Q: A methionine sits in a loop of the target, PTS sugar transporter subunit IIB from Chloroflexota, facing a 76-residue minibinder.

The target: MTNRTLKILAVCGSGVVSSSMIVTQIKDILGAHNIKVQTFELMPQMVKSHLERNEADLVVATTKVPGDIDIPIINAVALLSGMGKEQFVEELVTTAKKILDEGNGG

The starting binder: PPGGPPTPDQIEAMRILMGLMKELREALPKNASLREADRIIRKYRRKLEKVPNNAGFMDLFDNVVELYFKERRLRQ

How do they meet?

A: All structures and binding outcomes here are computed predictions, not measurements. That methionine, target M83, touches L24, R25 and L28 on the binder's first helix and L67, Y68 and E71 on its third. Binder M21 lies against target L80 and S81, while binder N63 and V64 meet target V77. Each mutant is compared with the parent sequence, the best binder so far.

Q: Do R25T and L74R together make this a weaker binder?

A: Yes, it is predicted to be weaker. Binder T25 keeps the hydrogen bond to the backbone of target S81 but loses arginine's reach to G82 and M83. Binder R74 rests against target Q87, which leucine only grazed. The lost loop contact may be the cost, though the mutations are not separated.

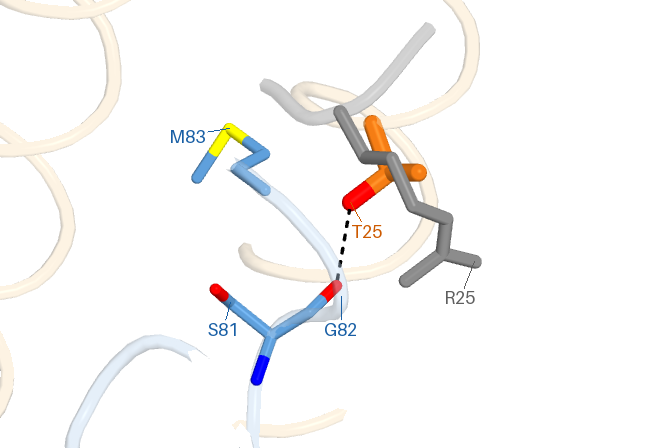
R25T beside target S81, G82 and M83, with the old side chain gray, the new one orange and target residues blue. These views use one predicted model apiece and draw its polar contacts as dashes; some don't hold up in repeat predictions, and the text doesn't count them.

Q: Would you rate P1H with F57N as positive, negative or null for affinity?

A: Positive, the prediction suggests. Binder H1 meets target V16, where proline had no steady partner, and the smaller, polar N57 only brushes target S14, which phenylalanine leaned on. Neither can be credited alone, and both enter the parent sequence.

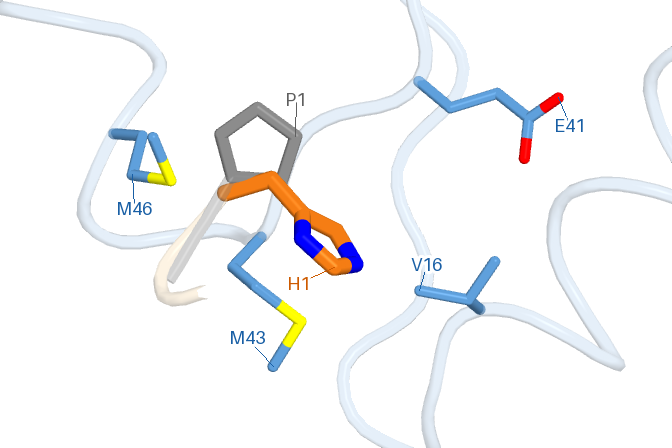
P1H near target V16, E41, M43 and M46, with the old binder laid onto the new pose.

Q: Is M14W expected to enhance or reduce affinity?

A: It is expected to do neither. On the first helix, binder M14 touches target S18, and tryptophan extends to the target's V17, M21 and L80 as well. The wider contact brings no evident gain, so methionine stays.

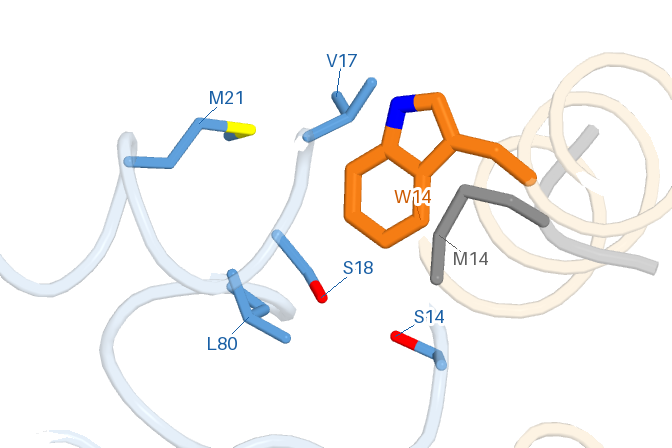
M14W among target S14, V17, S18, M21 and L80.

Q: Is E71A predicted to strengthen or weaken binding?

A: It is predicted to weaken it greatly. Binder E71 lies along target M83 and G84, and with alanine the binder cannot be placed reliably. A methyl group is probably too short to cover that stretch of loop.

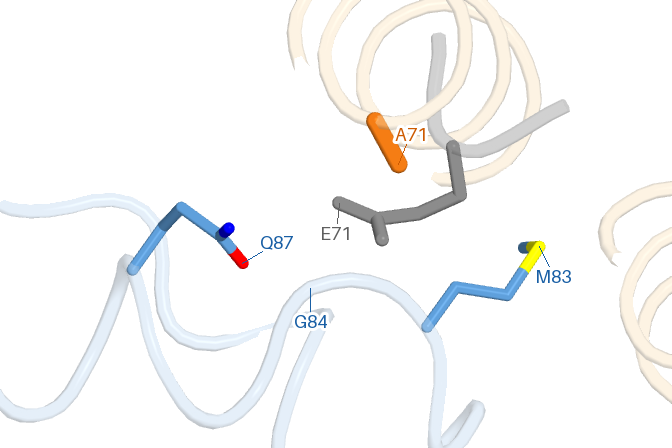
E71A beside target M83, G84 and Q87.

Q: Is binding worse or better with L24F and L67M?

A: Far worse, as modelled. Both binder leucines touch target M83, and L67 also meets target V77 and A78. The mutant has no dependable bound arrangement. Reshaping two neighbours of the methionine may spoil the fit, but the blame cannot be divided.

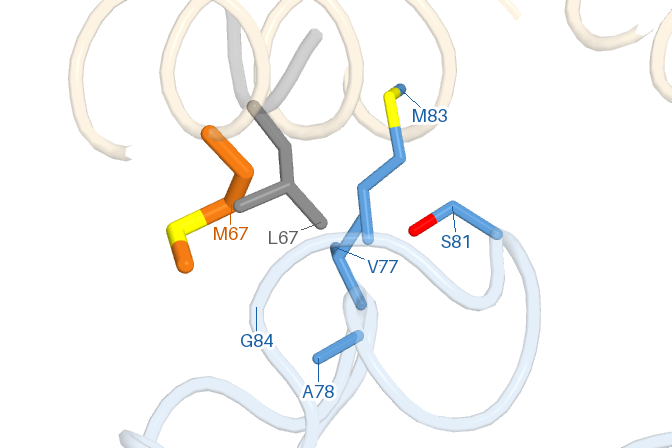
L67M beside target V77, A78, S81 and M83.

Q: Does L67F weaken the binder?

A: Yes, predicted binding is much weaker. The ring keeps leucine's partners and adds target N75. Binder L60 and N63 settle against target T62, and binder E66 forms a salt bridge with target K64, but binder E71 leaves target G84. The bulky ring may shift the third helix into a poorer position despite the added contacts.

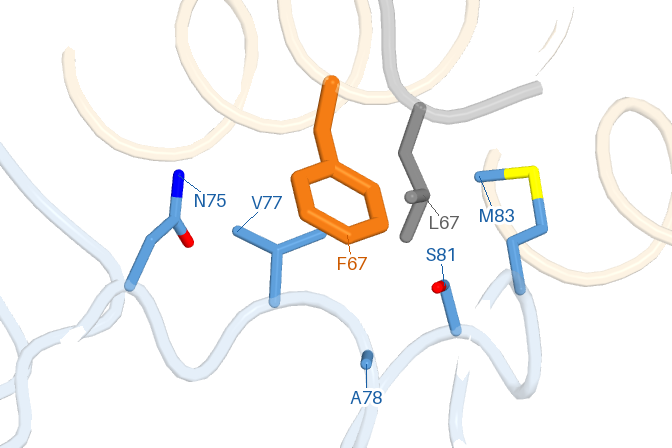
L67F among target N75, V77, A78, S81 and M83.

Q: Is M21Q with L74E positive, negative or null for affinity?

A: Strongly negative in the prediction, with no trustworthy placement of the binder. In the parent sequence, binder M21 covers target L80 and S81, and binder L74 skims target Q87. Glutamine may suit the greasy L80 poorly, or the new negative charge may be unwelcome; either could be responsible.

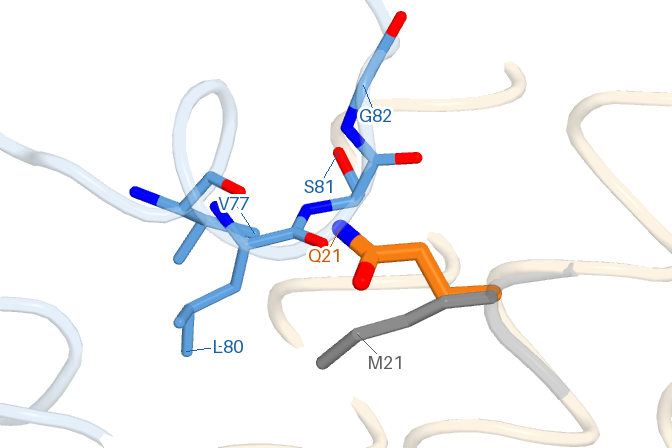
M21Q near target V77, L80, S81 and G82, with the mutant laid onto the earlier design's pose.

Q: Should L74K be affinity-enhancing or affinity-reducing?

A: It is expected to be enhancing. Near the end of the third helix, lysine turns a glancing contact with target Q87 into a hydrogen bond, plausibly because its long, amine-tipped chain suits that amide. Target V16 also trades binder H1 for binder M14. L74K joins the parent sequence.

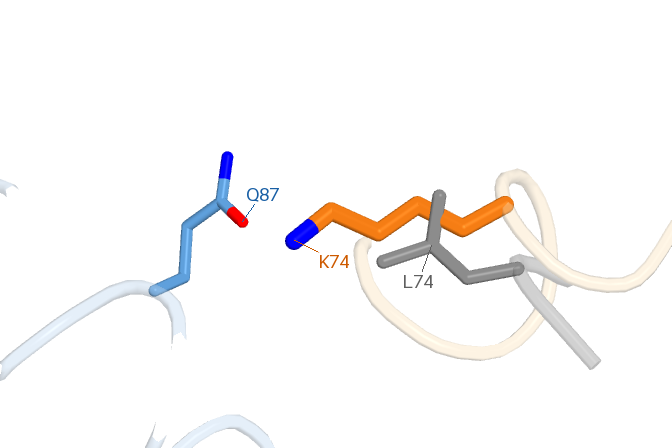
L74K beside target Q87.

Q: Would Q10R with D59S strengthen or weaken binding?

A: The pair is predicted to weaken it. Binder position 10 touches target G15 either way. Binder D59 rests on target T63, whereas the shorter serine hardly reaches T63 and K64. That loosening is a possible cause, though the arginine may contribute.

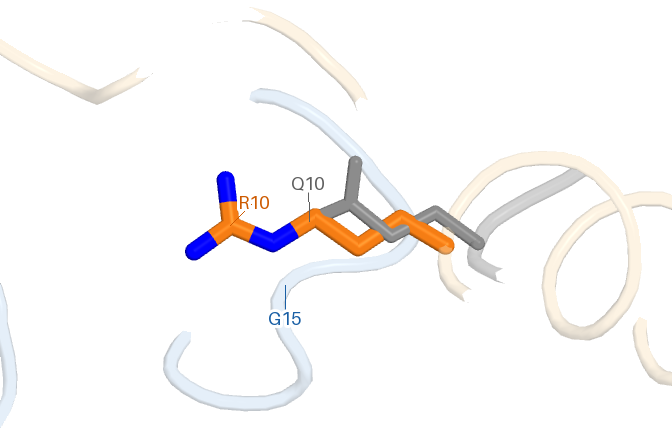
Q10R beside target G15.

Q: Is binding worse or better with L67N?

A: Far better, by prediction. Asparagine gives up leucine's contact with target A78 but stays against V77 and M83, and it hydrogen bonds to target S81 and the backbone of M83. Binder N63 also gains a hydrogen bond to target N75. An amide of about leucine's size seems to satisfy polar groups that a hydrocarbon cannot. L67N is carried forward.

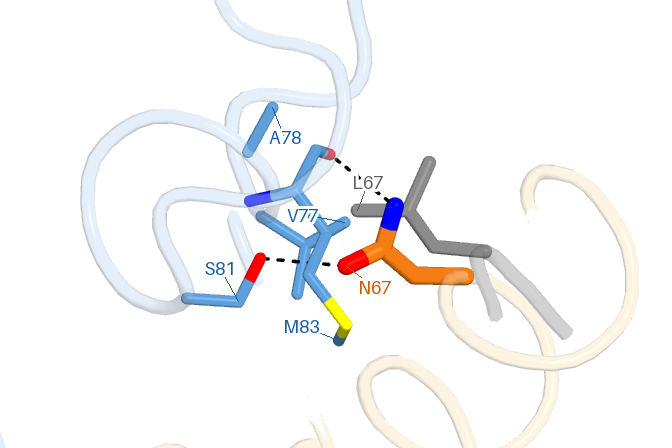
L67N among target V77, A78, S81 and M83.

Q: Does E71Q make a weaker binder?

A: No, computed binding is about the same. Glutamine lies against target M83 and G84 just as glutamate does. Taken with the alanine mutant, this suggests that length matters here more than charge. The parent sequence keeps E71.

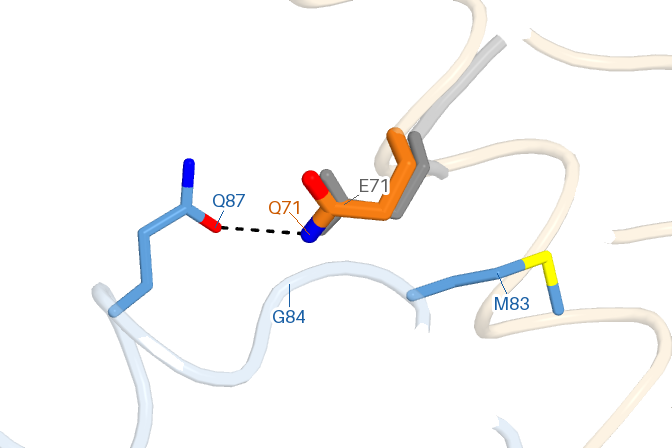
E71Q beside target M83, G84 and Q87.

Q: How do H1N and N63M rate together: positive, negative or null?

A: Most likely negative for modelled affinity. Binder position 1 has no lasting contact before or after. Binder M63 touches target T62, T63, N75 and V77, but lacks asparagine's hydrogen bonds to N75 and the T62 backbone. Binder D59 gains a hydrogen bond to target T63, while binder N57 leaves target S14. Losing the amide at 63 is the likelier cause, though it is not isolated.

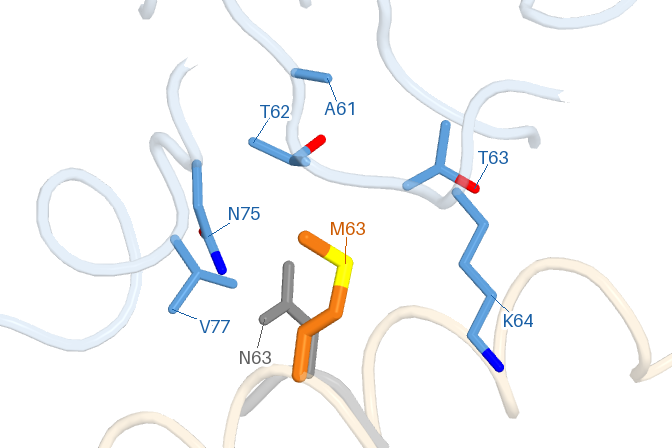
N63M among target T62, T63, N75 and V77.

Q: Is N67H expected to enhance or reduce affinity?

A: It is expected to reduce it sharply. Histidine keeps the hydrogen bond to the backbone of target M83 and reaches A78, but the bond to S81 is gone. Binder N63 loses target N75 and V77, and binder D59 loses target T63. The ring may be too large to leave its neighbours seated.

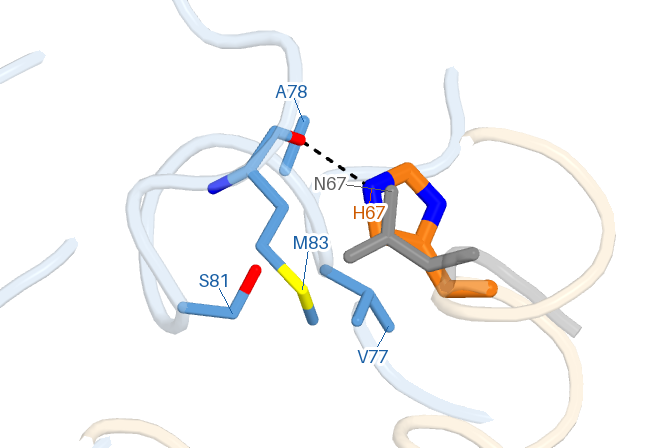
N67H among target V77, A78, S81 and M83.

Q: Is the N67E mutant predicted to bind more strongly or more weakly?

A: Much more weakly, the prediction says. Glutamate retains only a contact with target M83, with neither of asparagine's hydrogen bonds. Binder N63 loses its bond to target N75, and binder L60 parts from target S14. A carboxylate cannot donate hydrogen bonds, and its charge probably sits badly between hydrophobic side chains.

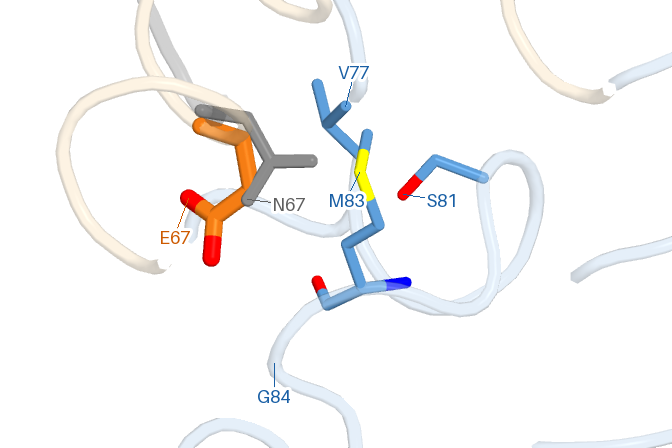
N67E beside target V77, S81, M83 and G84.

Q: Is binding worse or better with M14Y and N63I?

A: Predicted binding is far worse. Binder position 14 has no steady partner in either model. Binder I63 touches target T63 and V77 but cannot hydrogen bond to T62 or N75. Binder N57 and L60 also lose target S14, and binder D59 loses target T63. This again points to the amide at 63, although a second mutation clouds the inference.

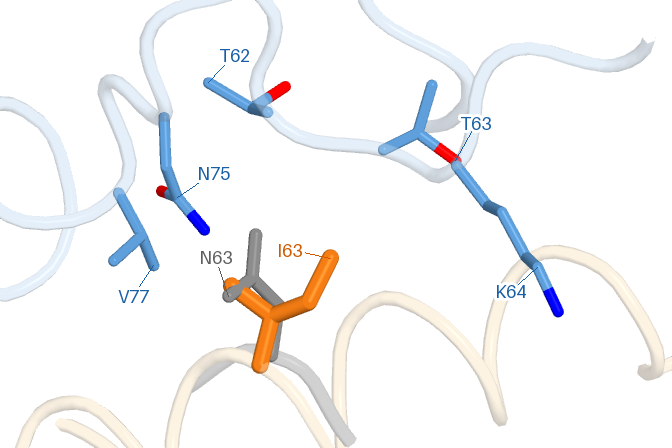
N63I among target T62, T63, K64, N75 and V77.

Q: Does D59R weaken the binder?

A: Yes, it is modelled as weaker. Arginine abandons aspartate's contact with target T63 and only grazes S14. Along the helix, binder L60 loses target S14, binder N63 its bond to target N75, and binder V64 its contact with target V77. A long, positive side chain may fit poorly near target K64.

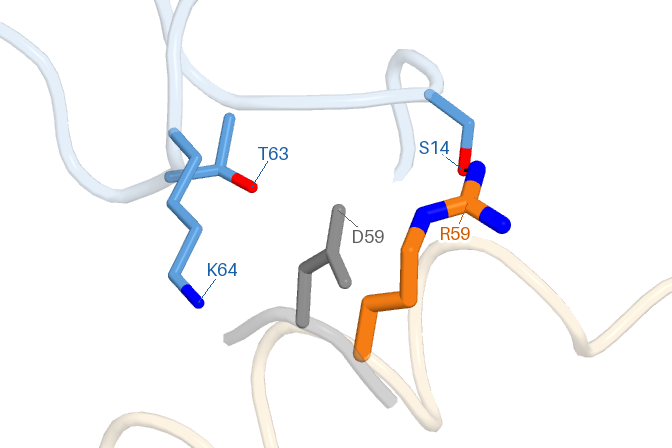
D59R near target S14, T63 and K64.

Q: Would you call L24W positive, negative or null for affinity?

A: Heavily negative, as computed. Binder L24 sits against target M83, and with tryptophan no convincing complex emerges. Crowding by the large ring is a reasonable guess, with no new contacts to confirm it.

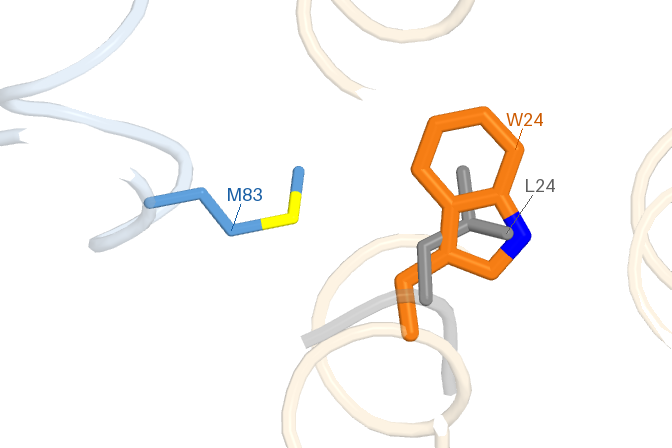
L24W beside target M83, with the mutant laid onto the earlier design's pose.

Q: Is L24A expected to be affinity-enhancing or affinity-reducing?

A: It is expected to be severely reducing, and the binder's position is again uncertain. Alanine presumably leaves a gap where leucine met target M83. Since both larger and smaller replacements fare badly, size appears to matter closely here.

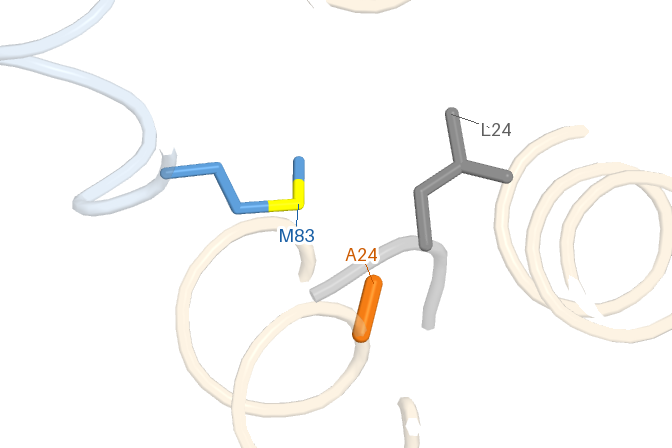
L24A beside target M83.

Q: Which design comes out best?

A: The one carrying P1H, F57N, L67N and L74K. It is predicted to bind far better than the starting binder, with a confidently modelled interface.

Its sequence: HPGGPPTPDQIEAMRILMGLMKELREALPKNASLREADRIIRKYRRKLEKVPNNAGNMDLFDNVVENYFKERRKRQ

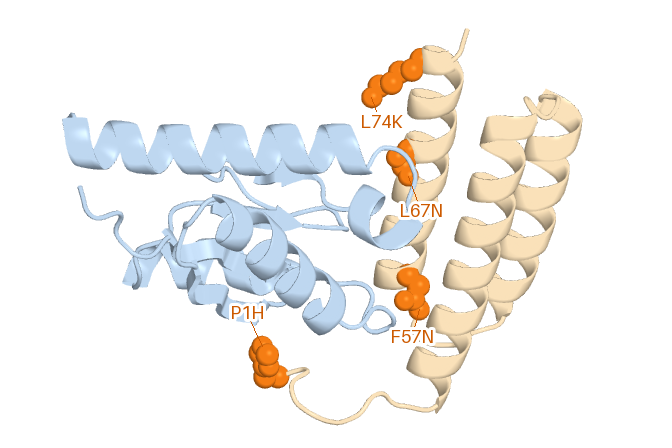
The whole final complex, with the target pale blue, the binder pale orange and side chains that differ from the start as orange spheres.

Q: What does this target want from a binder?

A: The predictions favor a close fit around target M83, supplied by binder L24, R25, L28, N67, Y68 and E71. That means leucine at 24, a side chain as long as glutamate or glutamine at 71, and probably arginine's reach at 25. Alongside, hydrophobic binder M21, L60 and V64 cover target L80 and V77.

They also favor small amides on the third helix. Binder N67, bonding to target S81 and the M83 backbone, is the clearest case. Binder N63 appears to do similar work at target T62 and N75, though that evidence comes from paired mutations. Toward the binder's edges, aspartate is preferred at 59 and lysine at 74, although the lysine's bond to target Q87 is not among the final model's main contacts.

The things to avoid in the binder are rings or a negative charge at 67, a much larger or smaller residue at 24, truncation at 71, arginine at 59 and, probably, hydrophobic replacements at 63. In these predictions, matched size and well-placed hydrogen bonds count for more than added contact.